Recognition of an SRPBCC family protein by a helical minibinder

Aromatic and aliphatic side chains on loops pose an awkward problem for a binder: they offer nonpolar surface to bury, but in irregular shapes that straight helices must somehow fit. This site, on an SRPBCC family protein from Anaerolineae, sets such loops beside strands bearing glutamine and arginine. The binder has 76 residues in three helices. All structures and changes in binding described here are computed, not measured.

Target sequence, possibly a single domain of the protein: MPVAEHKVMINRSASDVYRFVADFGNNPKWQPPSVSLEKAGKVKIGDMVVGKQRILGQMRHVNADVVDISPNQKLIYTGVMGSYTFRTTYAFNFSGSGGTEVSMSTDVRIPWFYFFMRPFVMSGLKNQIVTSLENLKEYLEGRRDLAG

Starting binder sequence: DIFDYLRRKLDELERRIGRDDDEFLRRFFRLARILLALIRRNAGDPEAAREILRLMERLGEIGERFERERRRRRRQ

Predicted structure:
């Protein structure tokens, strides 16, 4: 089963999209209720992110560290959600047509003894990522003052 | 079919781990197959399917703890 991932094209510059996403104070504006990741302001490498994530219909505790940032290009955090170790990668790629391709992917390490849970966990995470990125696109494309 | 794939993977896991002829492991894999079949049968009822998945997750956690404890005892 591959990683949980989705991509959207957003008609905004990579700089604008990245700055919005990297400021976790914005999360309530676009993330669904099944995801609650908190950090005041713009994230930096080494920052701790805490919150909750719905997995199999239950909110599970999340504790993660921001491990990689390339401004306007990439944001990566890794940690635990419930019993699972995870890594989430955002990528922001400039489009030749003036927009930004935003991808979000999450991979989860499920203990070997019950690896059969992976497709169900990943399917739920995929649905959340799709909702998040589609909300992000709608929010940013609907706000004229963010377009520059 | 994802359920047939997962059942085959459960069979593979049992062959690798169950070689010690352990009663707990035999019951573990039997219950895991039953729960997987129940998830498939209840796919049209999302809440029921999620409850069965959570039971299967619990079973997996128990199995992992048991296997870690067995390995530790063998080293001692």
């Amino acid at each position: 089963m591959p990683v949980a991932e989705h991509k959207v094209m957003i008609n905004r510059s990579a700089s604008d999209v990245y700055r919005f996403v990297a400021d976790f104070g914005n999360n309530p504006k676009w993330q669904p209720p099944s995801v609650s990741l908190e950090k005041a302001g713009k994230v930096k490498i080494g920052d701790m992110v805490v919150g909750k994530q719905r997995i199999l219909g239950q909110m599970r505790h999340v504790n993660a560290d921001v491990v990689d940032i390339s401004p306007n290009q990439k944001l990566i955090y890794t940690g635990v959600m419930g019993s699972y170790t995870f890594r989430t990668t955002y990528a922001f790629n400039f489009s030749g047509s003036g927009g930004t391709e935003v991808s979000m992917s999450t991979d989860v390490r499920i203990p070997w003894f019950y690896f059969f849970m992976r497709p169900f966990v990943m399917s739920g995470l995929k649905n959340q990522i799709v909702t998040s990125l589609e909300n992000l696109k709608e929010y940013l494309e609907g706000r004229r003052d963010l377009a520059g | 079919d994802i359920f047939d794939y997962l059942r085959r993977k459960l069979d593979e896991l049992e062959r690798r781990i169950g070689r010690d002829d352990d009663e707990f492991l035999r019951r573990f894999f039997r219950l895991a197959r039953i729960l997987l079949a129940l998830i498939r049968r209840n796919a049209g009822d999302p809440e029921a399917a999620r409850e069965i998945l959570r039971l299967m997750e619990r079973l997996g956690e128990i199995g992992e703890r048991f296997e870690r404890e067995r390995r530790r005892r063998r080293r001692q």

Each candidate is made from, and compared with, the parent, meaning the best design up to that point.

1. When p.Met56Tyr is introduced into the parent, predicted binding is greatly weakened. In binder helix 3, Met56 lies against target Phe116 and Met117, whereas the tyrosine variant cannot be placed reliably on the target. A rigid ring with a hydroxyl probably fits poorly where a flexible, nonpolar chain sits. Met56 stays.

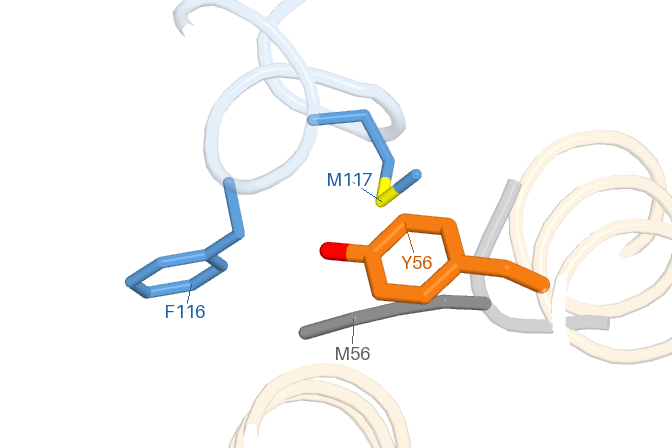
The p.Met56Tyr edit, with the old side chain gray, the new one orange, and target Phe116 and Met117 blue. Here and below, any dashes link polar atoms that lie close in one sampled model; the text counts only contacts that most of the models share.

2. For p.Arg50Ser + p.Leu53Met + p.Glu61Ala + p.Glu64Lys, the affinity prediction is a steep decline from the parent. Along the parent's helix 3, Arg50 touches target Leu56, and Leu53 meets target Leu56, Met117 and Phe120. Binder Glu61 hydrogen-bonds to target Ser83 and rests on Tyr114, while binder Glu64 lies against target Pro111 and Phe113. No dependable complex emerges, and the loss cannot be assigned to any one edit. All are discarded.

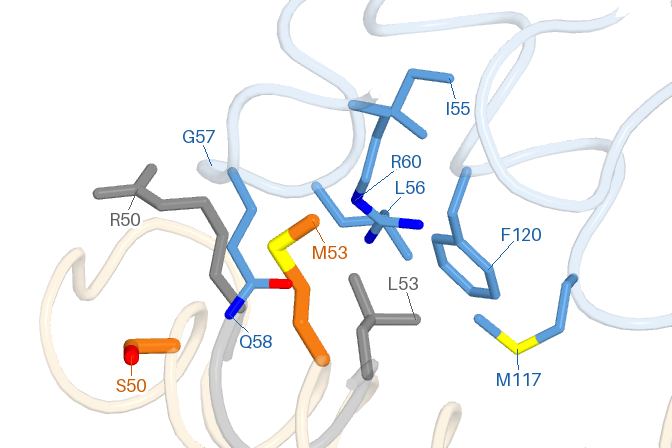
The p.Leu53Met and p.Arg50Ser edits, overlaid on the parent's pose near target Leu56, Gln58, Met117 and Phe120.

3. Introduced into the parent, p.Leu13Val produces a predicted gain in binding. Leu13, in binder helix 1, contacts target Trp112, Phe113 and Phe115; the shorter valine gives up Phe113. Binder Glu57 gains target Tyr114, while binder Leu10 and Leu53 lose target Phe116 and Met117, respectively. The contacts do not readily explain the gain, though a smaller side chain may let the helices settle differently. This candidate becomes the parent.

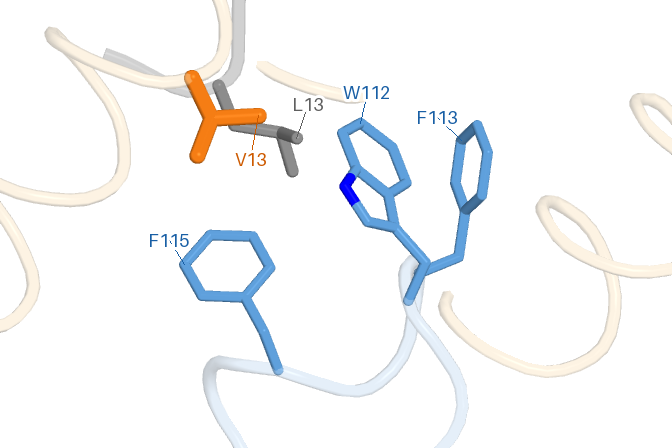
The p.Leu13Val edit beside target Trp112, Phe113 and Phe115.

4. Introduced into the binder, p.Ile2Trp gives a lower computed affinity. Near the start of helix 1, tryptophan keeps isoleucine's contact with target Pro119 and also reaches target Met1. However, binder Glu64 loses a hydrogen bond to the backbone of target Phe113, so the added bulk may disturb the fit elsewhere. Ile2 is retained.

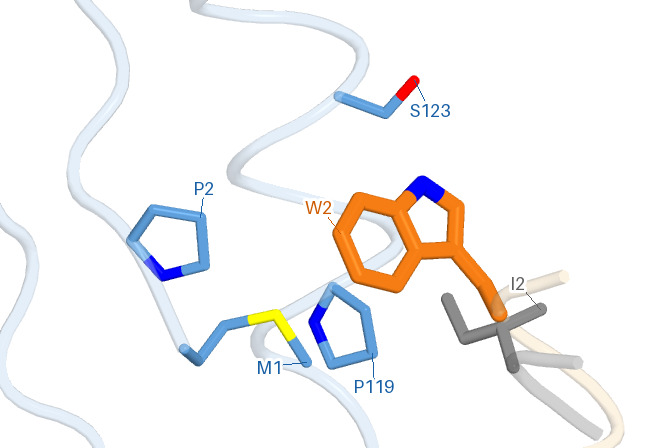
The p.Ile2Trp edit with target Met1, Pro2, Pro119 and Ser123.

5. When p.Ile2Asp + p.Phe3Leu + p.Leu6Met + p.Glu57Asp is introduced, modelled binding is much weaker. The parent's Ile2, Phe3 and Leu6 together cover target Phe116, Pro119 and Phe120. Its Glu57 forms a salt bridge with target Arg60 and a hydrogen bond with target Tyr84. The candidate has no trustworthy bound arrangement. Charge beside a nonpolar patch, or aspartate's shorter reach at position 57, could contribute, but neither is isolated. The parent stands.

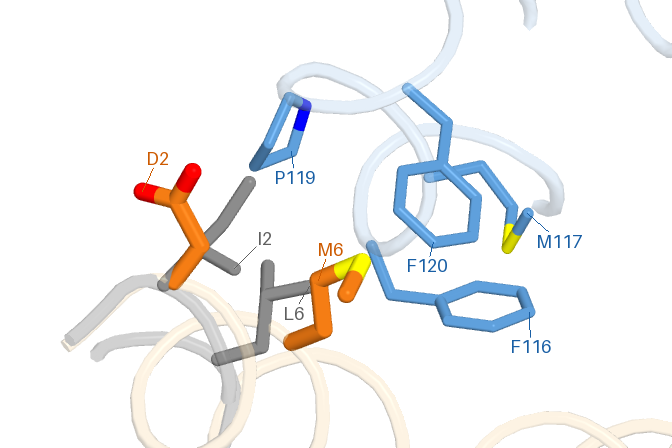
The p.Leu6Met and p.Ile2Asp edits with target Phe116, Met117, Pro119 and Phe120.

6. For p.Ile17Val, the expected affinity shows a decline from the parent. This binder loop residue touches target Trp112 both before and after losing a carbon. As in candidate 4, the hydrogen bond from binder Glu64 to the target Phe113 backbone disappears, which may matter more than the local change. Ile17 stays.

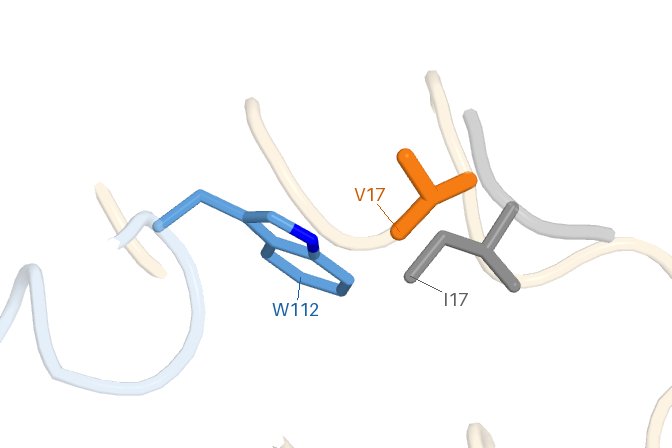
The p.Ile17Val edit next to target Trp112.

7. Introduced into the parent, p.Gly63Pro produces a predicted loss in binding. Gly63, in binder helix 3, only grazes target Phe113, whereas proline rests against it. Packing is redistributed: among other changes, binder Phe29 replaces Phe28 against that ring, and binder Leu25 gains target Trp112 as Val13 loses it. Proline lacks the amide hydrogen that a helix uses, so backbone strain or crowding may outweigh its new contact. The edit is dropped.

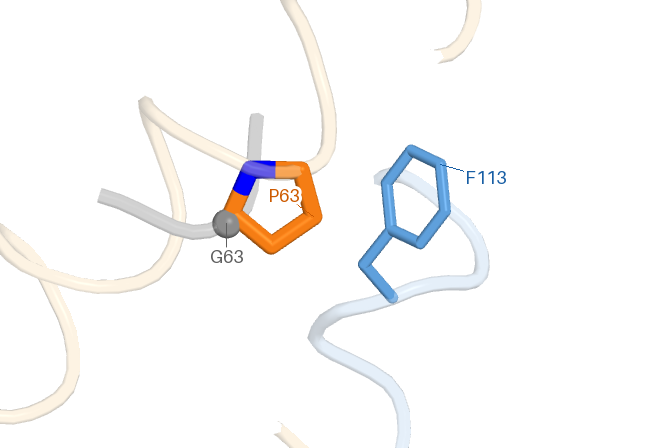
The p.Gly63Pro edit beside target Phe113.

8. Introduced into the binder, p.Leu36Thr + p.Leu53Phe + p.Arg54Ala + p.Glu57Leu gives a greatly improved predicted affinity. In helix 3, Phe53 meets target Met117 and Phe120, where leucine met Leu56 and Phe120. Binder Leu57 trades glutamate's polar bonds to target Arg60 and Tyr84 for nonpolar packing against target Leu56 and Met117. Binder Ala54 has no lasting contact, giving up arginine's hydrogen bond to the target Leu56 backbone and its contact with Gln58. In helix 2, position 36 remains marginal, brushing target Phe116 instead of Phe120.

The binder also shifts on the site. Its Ile2 and Leu6 leave target Pro119, and Leu6 leaves Phe116, while its Leu25 and Phe28 gain target Trp112 and its Ala32 gains target Phe116. Burying nonpolar surface plausibly repays more than polar bonds that compete with water, although no single edit can take the credit. All four are carried forward.

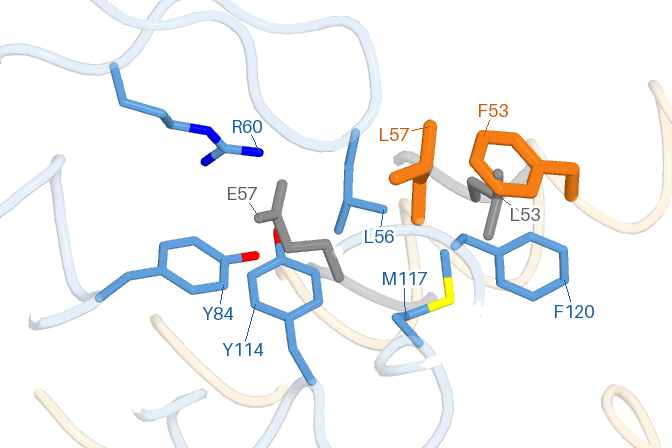
The p.Glu57Leu and p.Leu53Phe edits among target Leu56, Arg60, Tyr84, Tyr114, Met117 and Phe120.

9. When p.Gly63Val is introduced into the new parent, computed binding is sharply weakened. Glycine lies at the fringe of target Trp112 and Phe113; valine presses against Phe113 and Tyr114. Binder Glu64 gains a hydrogen bond to target Tyr114, but binder Phe28, Phe66 and Glu67 lose packing or hydrogen bonding with target Trp112. The branched side chain seems to wedge the binder away from that indole. Gly63 stays.

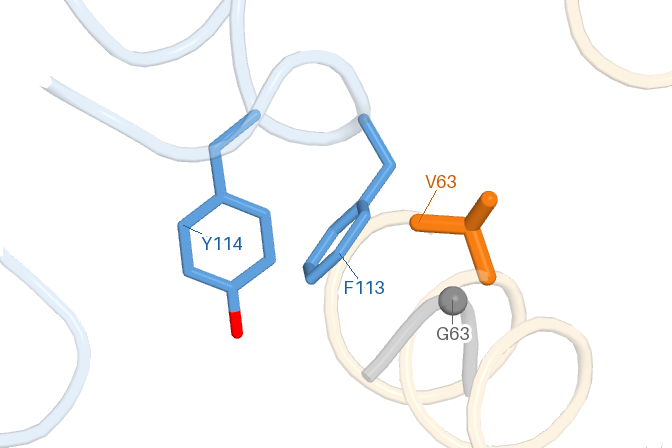
The p.Gly63Val edit with target Phe113 and Tyr114.

10. For p.Phe66Ile, predicted affinity shows no real departure from the parent. Phe66, in binder helix 3, leans on target Trp112, while isoleucine finds no stable partner. That contact appears dispensable, perhaps because other binder residues also cover the indole. The parent is kept.

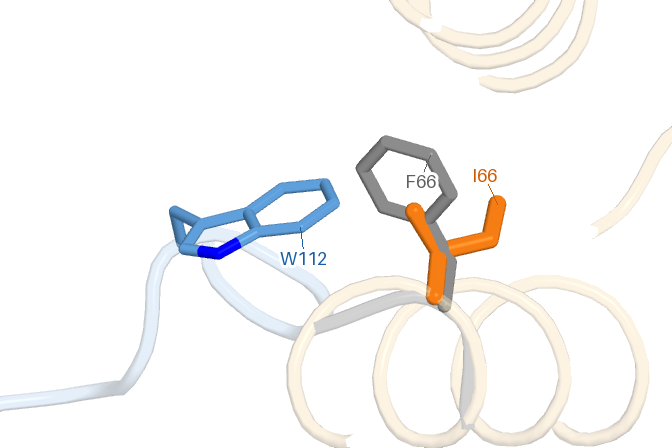
The p.Phe66Ile edit near target Trp112.

11. Introduced into the parent, p.Glu61Ile produces essentially no net change in modelled binding. Either side chain at this helix 3 position only skims target Gln58 and Tyr114. Binder Phe53 gains target Leu56 and binder Glu64 forms a salt bridge with target Arg60, but binder Leu57 loses target Met117. These changes may offset one another. Glu61 remains.

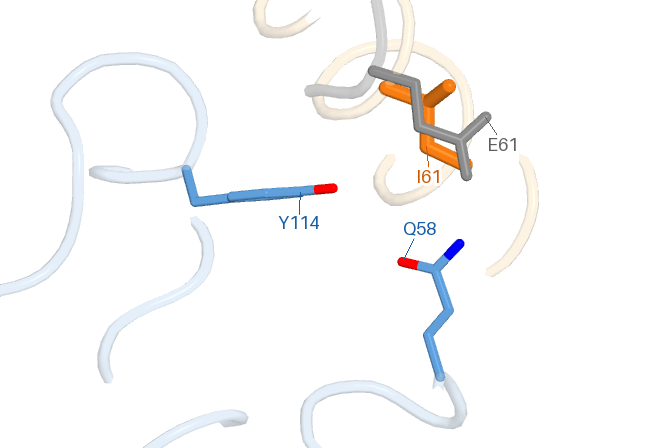
The p.Glu61Ile edit with target Gln58 and Tyr114.

12. Introduced into the binder, p.Glu64Trp gives an affinity that is predicted to be compromised. Glutamate and tryptophan both lie against target Phe113 from helix 3, so the large ring finds no new partner. The contacts leave the decline unexplained, and the edit is not kept.

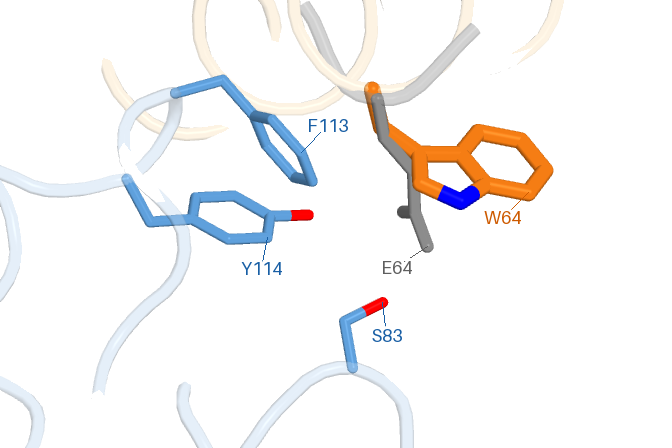
The p.Glu64Trp edit with target Ser83, Phe113 and Tyr114.

13. When p.Gly63His is introduced into the parent, binding is expected to be far weaker. Binder Gly63 sits just within reach of target Trp112 and Phe113, and with histidine no reliable complex is found. Together with proline and valine, this suggests that the helix passes too close to the target loop to accept a side chain comfortably. Glycine is retained.

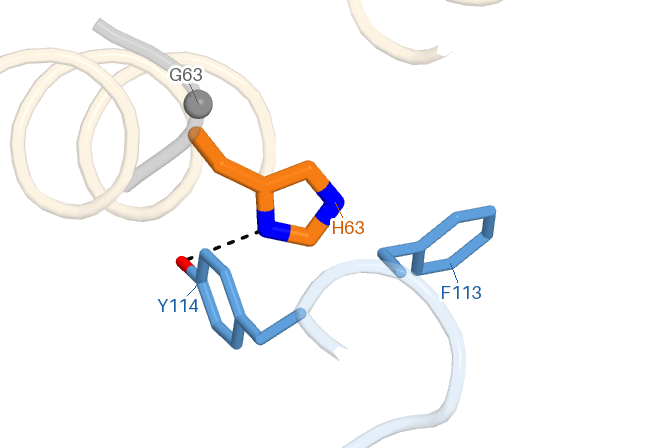
The p.Gly63His edit beside target Phe113 and Tyr114.

14. For p.Phe66Tyr, the affinity prediction is about level with the parent. Tyrosine preserves the binder's ring contact with target Trp112, and its hydroxyl brings no evident benefit. As with isoleucine, the position appears tolerant. Phe66 stays.

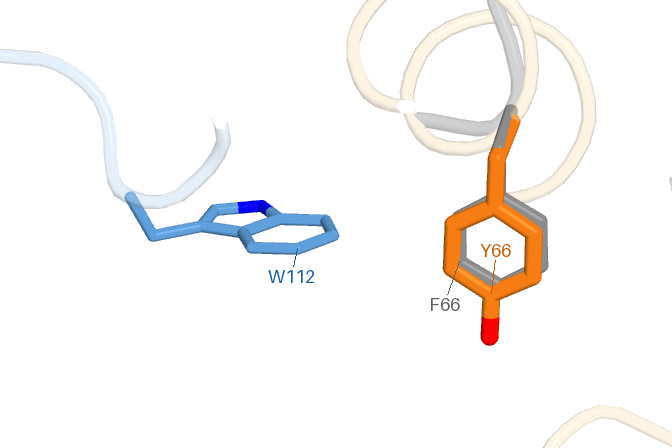
The p.Phe66Tyr edit next to target Trp112.

15. Introduced into the parent, p.Leu25Lys produces a gain in computed binding. Leu25, in binder helix 2, rests on target Trp112, which lysine scarcely reaches. Meanwhile, binder Phe53 picks up target Leu56. A flexible, charged side chain may turn toward water and allow better seating elsewhere, though that link is an inference. This candidate becomes the parent.

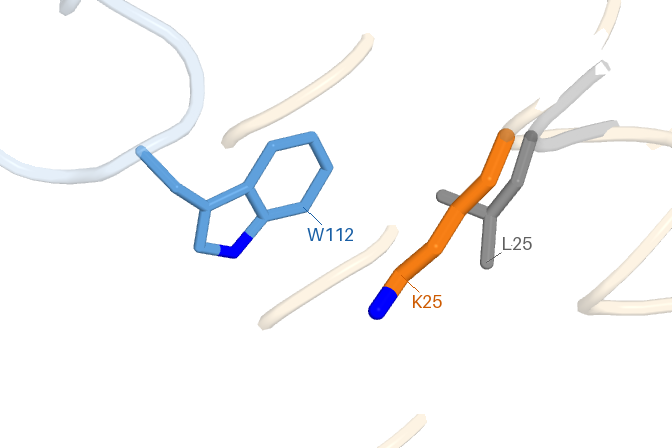
The p.Leu25Lys edit beside target Trp112.

16. Introduced into the binder, p.Lys25Gln + p.Ala32Val + p.Gly63Asn + p.Phe66Ser gives a severely reduced predicted affinity. The parent's Ala32 sits against target Phe116 and its Phe66 against target Trp112, which its Lys25 and Gly63 touch lightly. The candidate cannot be positioned with confidence. Filling position 63 is a likely contributor, given the single edits there, and valine might also crowd target Phe116. None of the edits is kept.

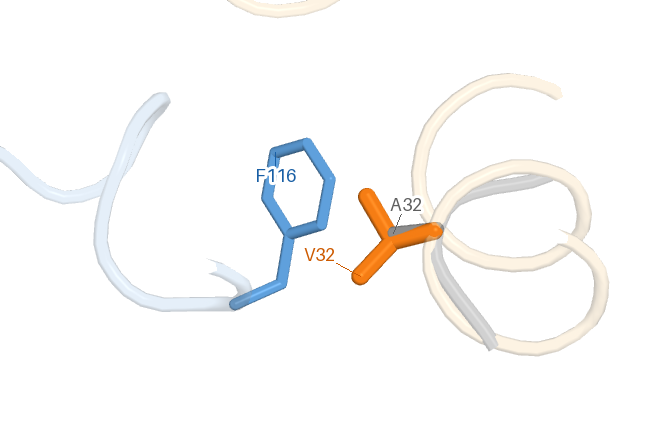
The p.Ala32Val edit, overlaid on the parent's pose beside target Phe116.

17. When p.Phe53Leu + p.Glu61Tyr + p.Gly63Gln + p.Glu64Asn is introduced, predicted binding is greatly weakened. In the parent, Phe53 spans target Leu56, Met117 and Phe120, while binder Glu61 and Glu64 hydrogen-bond to target Gln58 and Ser83, respectively. No convincing bound structure results. Crowding at position 63 may again contribute, but cannot be separated from the loss of the ring and the carboxylates. The parent stands.

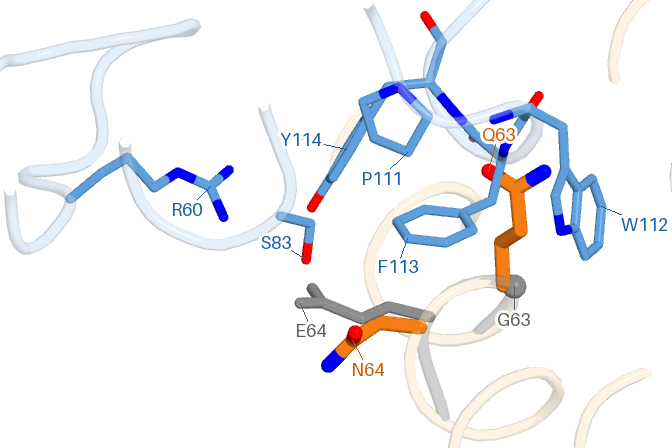
The p.Glu64Asn and p.Gly63Gln edits, overlaid on the parent's pose near target Arg60, Ser83, Trp112, Phe113 and Tyr114.

18. For p.Phe24Ile + p.Phe53Met + p.Glu61Met + p.Glu64Phe, computed affinity falls far below that of the parent. Binder Met53 keeps target Phe120 but loses Leu56 and Met117. Binder Met61 and Phe64 give up the hydrogen bonds to target Gln58 and Ser83, although Phe64 still meets target Phe113. In helix 2, Ile24 loses a faint contact with target Trp112. Reduced packing and lost polar bonds may both contribute. The edits are discarded.

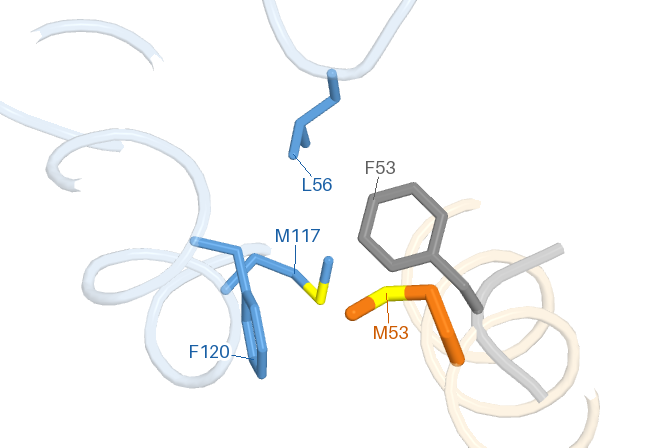
The p.Phe53Met edit with target Leu56, Met117 and Phe120.

The best design overall is candidate 15, which carries p.Leu13Val + p.Leu25Lys + p.Leu36Thr + p.Leu53Phe + p.Arg54Ala + p.Glu57Leu. It is predicted to bind far better than the starting design, and its interface is modelled with confidence.

Final binder sequence: DIFDYLRRKLDEVERRIGRDDDEFKRRFFRLARILTALIRRNAGDPEAAREIFALMLRLGEIGERFERERRRRRRQ

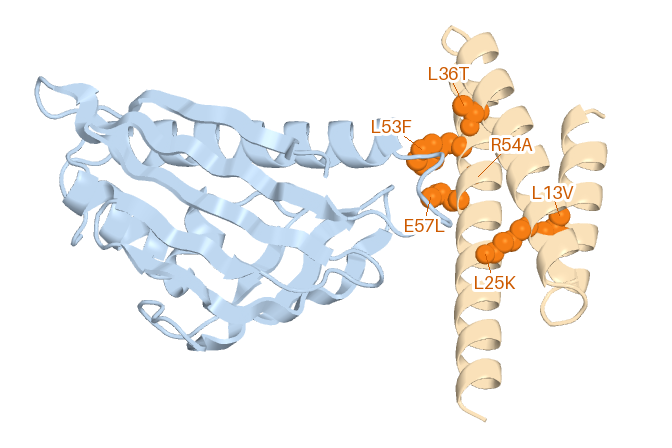
The whole final complex, with the target pale blue, the binder pale orange, and side chains that differ from the start as orange spheres.

The predictions favor a nonpolar face built from binder helices 2 and 3. On helix 2, Phe28 and Phe29 cover target Trp112, with Phe28 also reaching target Phe113 and Phe116; the small Ala32 meets target Phe116, and Ile39 meets target Phe120. On helix 3, aromatic Phe53, flexible Met56 and aliphatic Leu57 and Leu59 together cover target Leu56, Phe116, Met117 and Phe120. Support for Phe53 and Leu57 comes only from combined edits. Alongside this face, binder Glu61, Glu64 and Glu67 hydrogen-bond to target Gln58, Ser83 and Trp112, respectively.

The predictions also favor glycine at binder position 63, and valine at 13 and lysine at 25 over leucine. Position 66 tolerates isoleucine or tyrosine, and position 61 tolerates isoleucine, at least in the parent that lacks its hydrogen bond to target Gln58. They disfavor every side chain tried at 63, tyrosine at 56, tryptophan at 2 or 64, and shortening Ile17 to valine. Although the site is rich in rings, its predicted preference is for a close nonpolar fit that leaves room for the aromatic loop, and extra bulk alone does not supply that.